Substitutions in a minibinder against a cyanobacterial DUF6884 protein

The starting design was a 93-residue minibinder that lay with helices 4 and 5 against a DUF6884 domain-containing protein from Cyanophyceae. All structures and binding effects here were computed with a model rather than measured.

Target: MEKALSCIALVSCVKQKRNQLSSAKELYTSDWFRKARSYIEQQGVDWYILSANYGLLSPTALIQPYEKTLNKMPVSDRREWASRVLRQISELGCDQTTVFQIYAGQKYREYLLPGLRAAGYSFNTPLARLGIGQQLAWFKSHSTDKLP

Starting design: SQLERDVEEVRERAKRGEFDEERIAEMVNRAPPEEAFEKLMGFARELALYLRDPEQRRAAFRLLRRLGKERGLSPEQIKEILMKFLETMERYQ

Helix 4 ran past target Q42, G44 and S6, with the binder's R58 forming a salt bridge to target D46, and its R65 and K69 to target D95. Helix 5 covered the target strands carrying C7, V99 and Q101 and reached toward W138 and H142. Each round altered the parent sequence, meaning the best binder so far.

1. R52N and K79N replaced a loop arginine that grazed target T144 and a helix 5 lysine that rested on target T97 and V99, hydrogen-bonding to the G120 backbone. Predicted binding under this pair was impaired. No reliable pose emerged, but asparagine may be too short to span lysine's contacts.

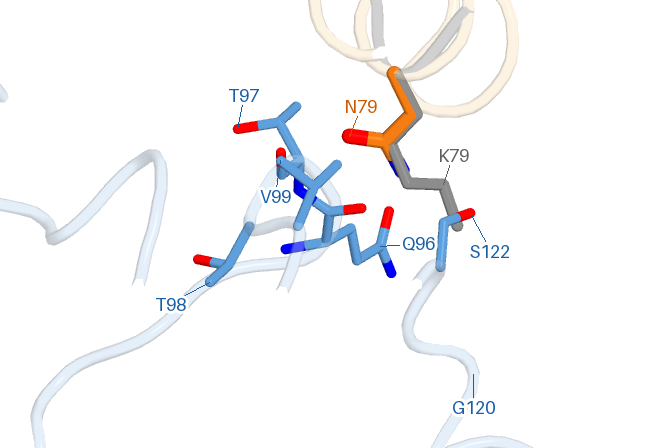
K79N overlaid on the parent's pose near target T97, V99 and G120, with the old side chain gray, the new one orange and target residues blue. The close-ups each come from a single predicted structure, whose polar contacts are dashed; a bond that most other predictions lack is treated as absent in the text.

2. P54Q and P75N removed prolines that sat against target Q42 (from helix 4) and Q96 (from helix 5). The model computed weaker binding. It could not place the variant confidently, leaving the cause open.

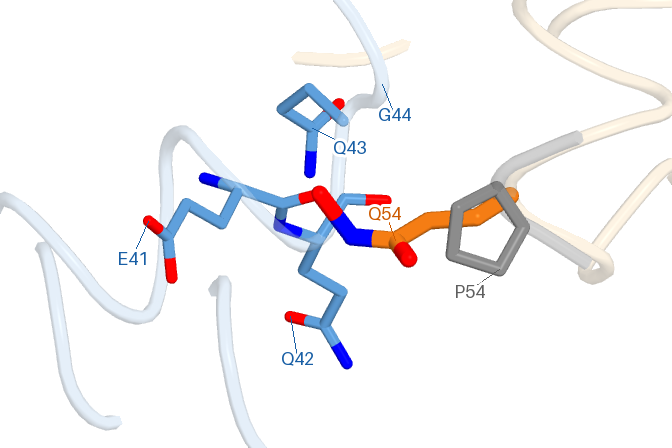
P54Q beside target E41, Q42 and Q43.

3. R65Y came with Q93H. R65 had touched target S6, hydrogen-bonded to T97 and paired with D95, while the binder's terminal Q93 had no lasting partner. As a result of the pair, predicted affinity was lost. The pose was uncertain, though tyrosine lacks the charge for a salt bridge.

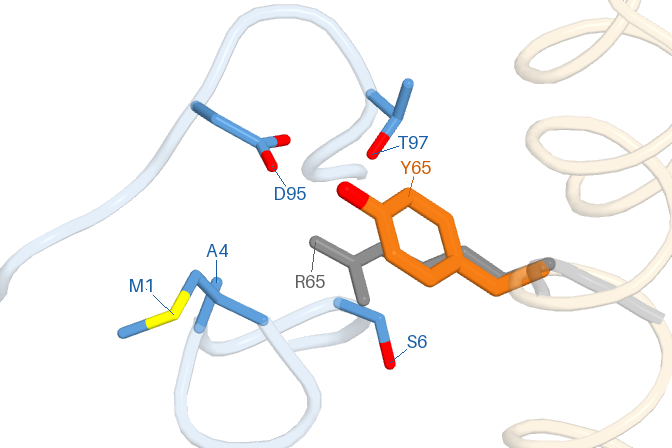
R65Y overlaid on the parent's pose near target S6, D95 and T97.

4. R52L and I78T changed the arginine skimming target T144 and a helix 5 isoleucine lying on target T97. Modelled binding was impaired. There was no dependable pose, but the smaller, more polar threonine may have covered that spot less well.

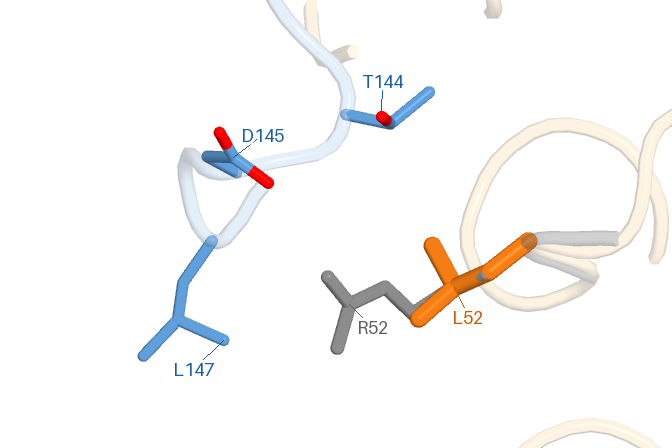
R52L near target T144, D145 and L147.

5. R65I and K69Y replaced both helix 4 residues that paired with target D95. The computed result was weaker binding. Placement was unclear, but leaving that aspartate without either positive partner was a plausible cost.

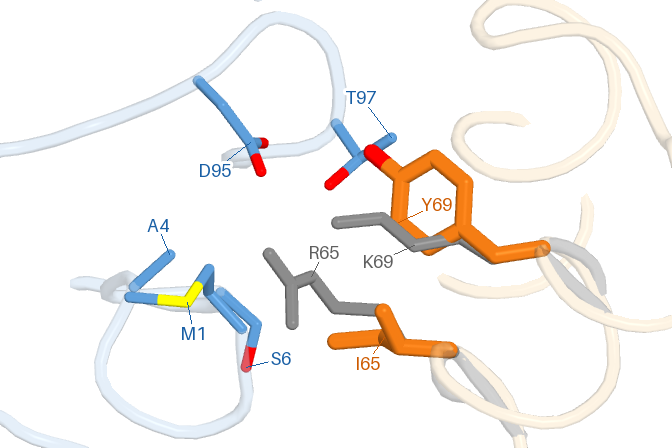
R65I and K69Y overlaid on the parent's pose near target S6, D95 and T97.

6. R57L and K79L swapped out side chains that hydrogen-bonded to the target backbone, at Q42 from helix 4 and G120 from helix 5. Predicted affinity fell as a result. The model settled on no clear pose; leucine's side chain cannot donate either bond, which may have mattered.

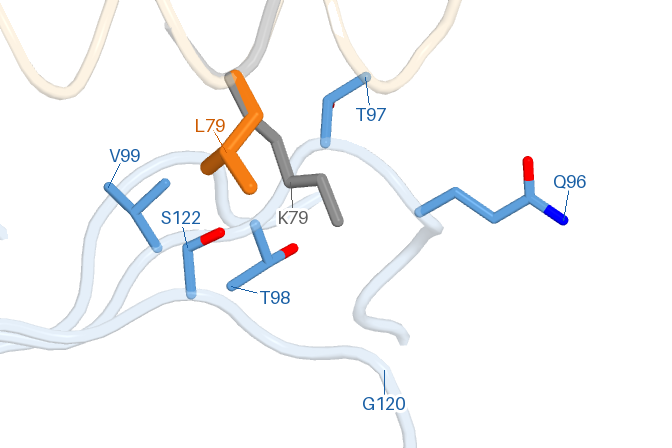
K79L overlaid on the parent's pose near target T97, V99 and G120.

7. R57Y and P75L altered the arginine bonded to the target's Q42 backbone and the proline against target Q96. Binding was predicted to be impaired. Without a trustworthy pose, contacts could not explain why.

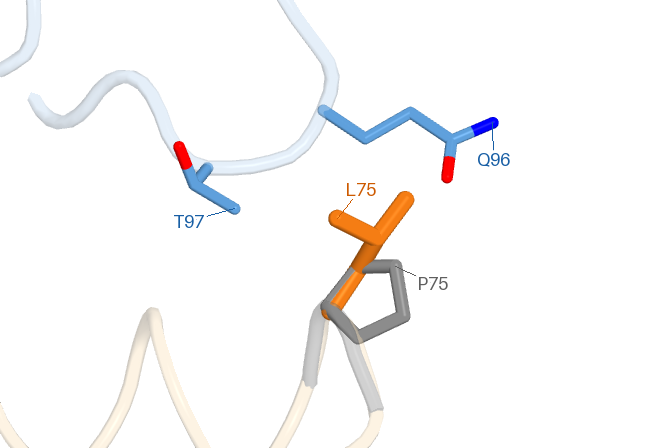
P75L overlaid on the parent's pose near target Q96 and T97.

8. R52V and P54H changed the residues brushing target T144 and resting on target Q42. Computed binding was weaker. The placement was again doubtful, though histidine may have been too bulky for the proline's spot.

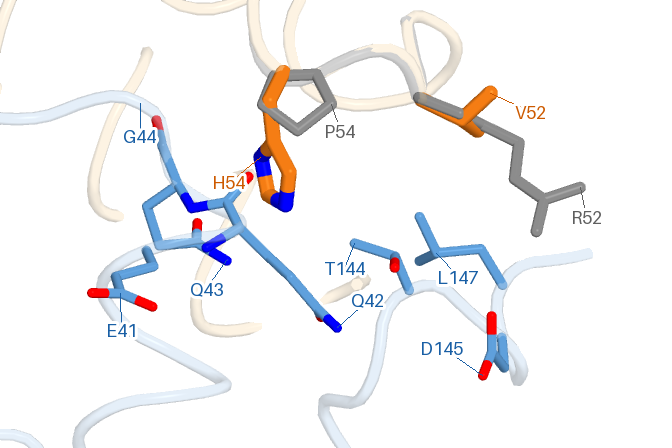
P54H and R52V overlaid on the parent's pose near target Q42 and T144.

9. K79L was paired with L86A, which trimmed a helix 5 leucine nestled against target C7, V99 and Q101. Expected affinity dropped, so the starting design remained the parent sequence. No firm pose resulted, but alanine probably left that strand surface poorly covered, on top of losing the lysine's hydrogen bond.

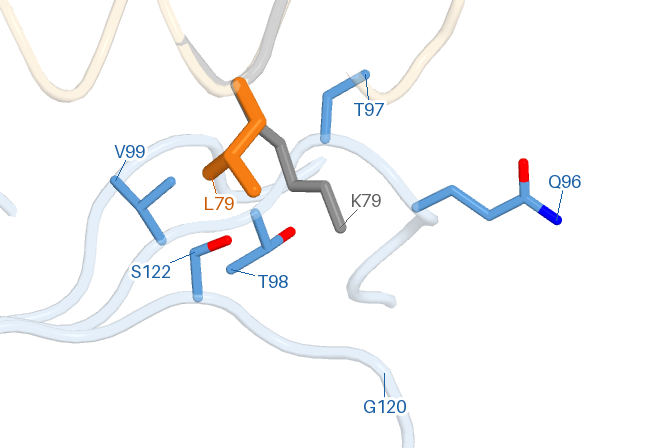
K79L overlaid on the parent's pose near target V99, G120 and S122.

10. F61Q and Y92K replaced a helix 4 phenylalanine lying on target S6 and C7 and a tail tyrosine that just reached target L147. Predicted binding was greatly improved, and both entered the parent sequence. Q61 kept the C7 contact and hydrogen-bonded to the target backbone at Q43 and G44, while K92 leaned on target S141. The binder's R57, R58 and R65 also gained contacts. Glutamine likely satisfied backbone groups that phenylalanine could not, though its share of the gain was not isolated.

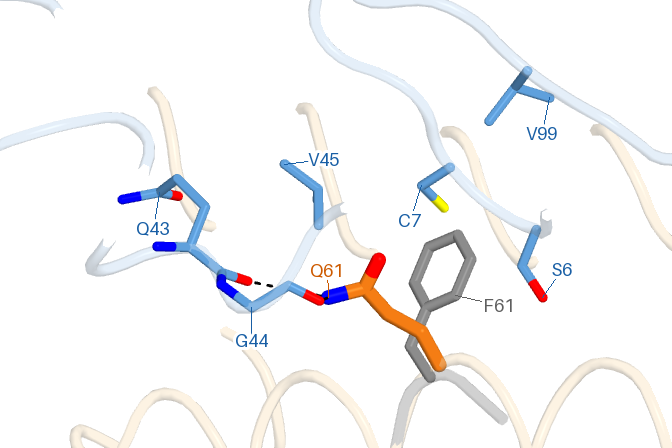
F61Q among target S6, C7, Q43 and G44.

11. P54T and R65K changed the proline on target Q42 and the arginine that now engaged target A4, S6, D95 and T97. The model computed tighter binding, and both were carried forward. T54 kept its packing and added a hydrogen bond to the Q42 backbone. K65 retained the D95 salt bridge and T97 hydrogen bond, trading a bond to S6 for one to the target's L5 backbone. The likely lesson was that a small polar residue suited position 54, and that lysine, unlike tyrosine or isoleucine, kept the charge useful at 65.

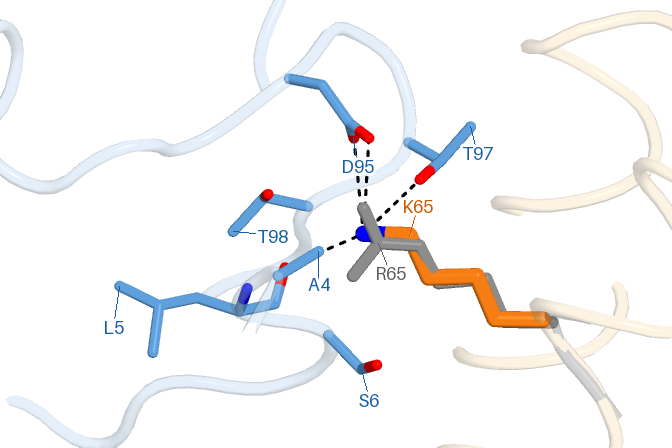
R65K near target L5, S6, D95 and T97.

12. R62I and I78Q replaced a helix 4 arginine at the fringe of target S6 and the isoleucine on target T97. As a result, much predicted affinity was lost, and the parent sequence stayed. I62 found no stable partner, while Q78 still touched T97. Despite gains elsewhere, the binder lost its links from Q61 to target C7, K69 to D95 and K79 to G120, suggesting that it had shifted.

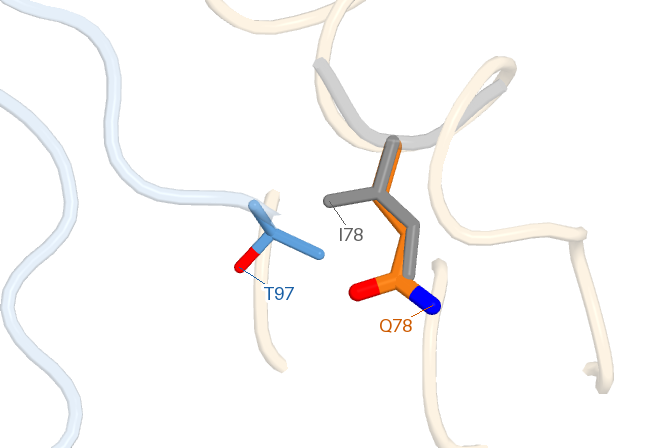
I78Q beside target T97.

13. Q61K and P75K put lysines in place of the glutamine bonded to the target's Q43 and G44 backbone and the proline on target Q96. Modelled binding was severely impaired, and neither was kept. The pose was unreliable; lysine cannot both donate and accept hydrogen bonds as glutamine's amide does, which may have hurt.

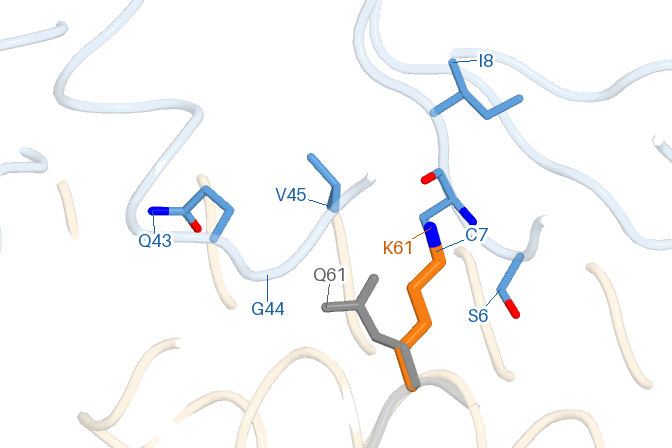
Q61K overlaid on the parent's pose near target C7, Q43 and G44.

14. E90N and K92R came next. E90, on helix 5, had hydrogen-bonded to target Q101, N124 and H142 and lain against P126 and W138, while the binder's K92 now only skirted target S141 and H142. Computed binding was tighter, and both joined the parent sequence. N90 gave up N124 and P126 but gained a hydrogen bond to target Y39, and R92 bonded to H142 through its own backbone. A shorter, neutral amide may have fitted this partly aromatic site better, though either substitution could have been responsible.

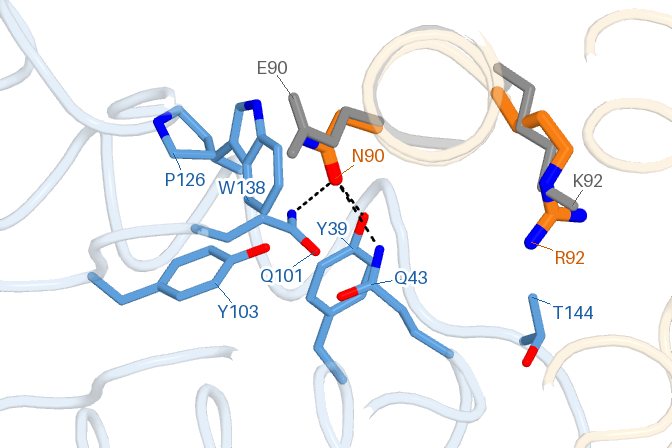
E90N and K92R near target Y39, Q101 and W138.

15. R57F and Q61L changed the helix 4 residues bonded to the target backbone at Q42 and Q43. Predicted affinity fell sharply, and the pair was dropped. Both new side chains only grazed the target, and the binder's L82 came off target C7. Hydrophobic bulk apparently could not substitute for those hydrogen bonds.

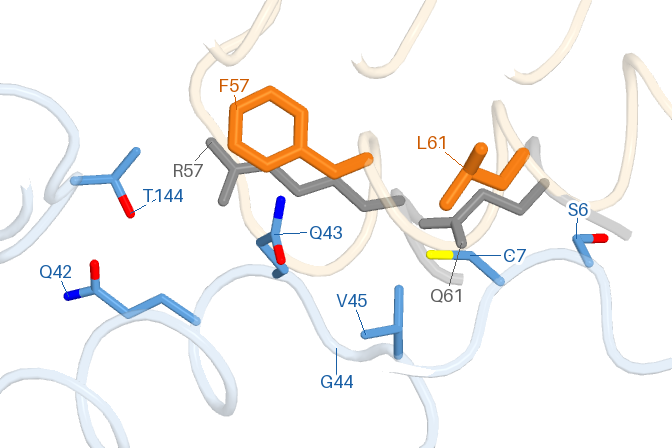
Q61L and R57F near target C7, Q42, Q43 and G44.

16. M89N and R91Q altered helix 5 residues that lay on target Q43 and faintly touched target H142. Predicted binding was heavily impaired, and neither was kept. N89 added a hydrogen bond to Q43 and Q91 stayed peripheral, but the binder's T54 lost target Q42 and R58 lost its bond to G44. The new bond may have come at the price of unseating helix 4.

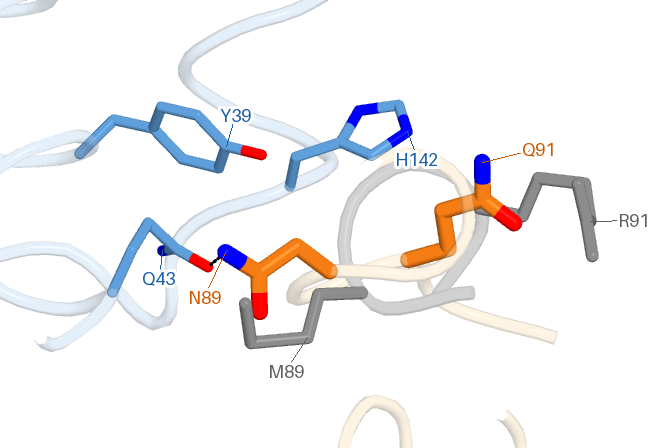
M89N and R91Q near target Y39, Q43 and H142.

The best design came from round 14 and carried P54T, F61Q, R65K, E90N and Y92R. It had a confidently modelled interface and was predicted to bind far better than the start.

Final design: SQLERDVEEVRERAKRGEFDEERIAEMVNRAPPEEAFEKLMGFARELALYLRDTEQRRAAQRLLKRLGKERGLSPEQIKEILMKFLETMNRRQ

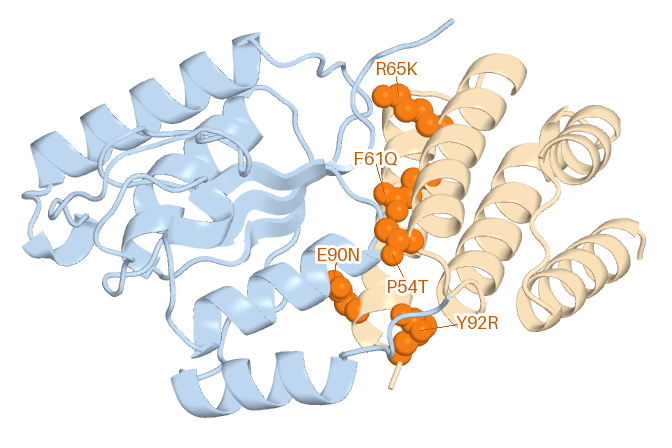
The final complex, with the target pale blue, the binder pale orange and side chains that differ from the start as orange spheres.

Since substitutions came in pairs, single-position preferences remain inferences. On helix 4, the predictions favored hydrogen-bonding side chains (T54, R57, R58, Q61) along the target's Q42 to G44 backbone, with positive charges at 58 for target D46 and at 65 and 69 for target D95. On helix 5, they favored keeping nonpolar P75, I78, L82, M83 and L86 over the target surface around C7, Q96, T97 and V99, with K79 reaching target G120. Near that helix's end, they favored methionine at 89 against target Q43, a small amide at 90 for target Y39 and Q101, and a basic residue at 92. They disfavored hydrophobic replacements at 57, 61, 65 and 79, lysine at 61, polar residues at 78, trimming L86, and gaining one hydrogen bond at the expense of established contacts.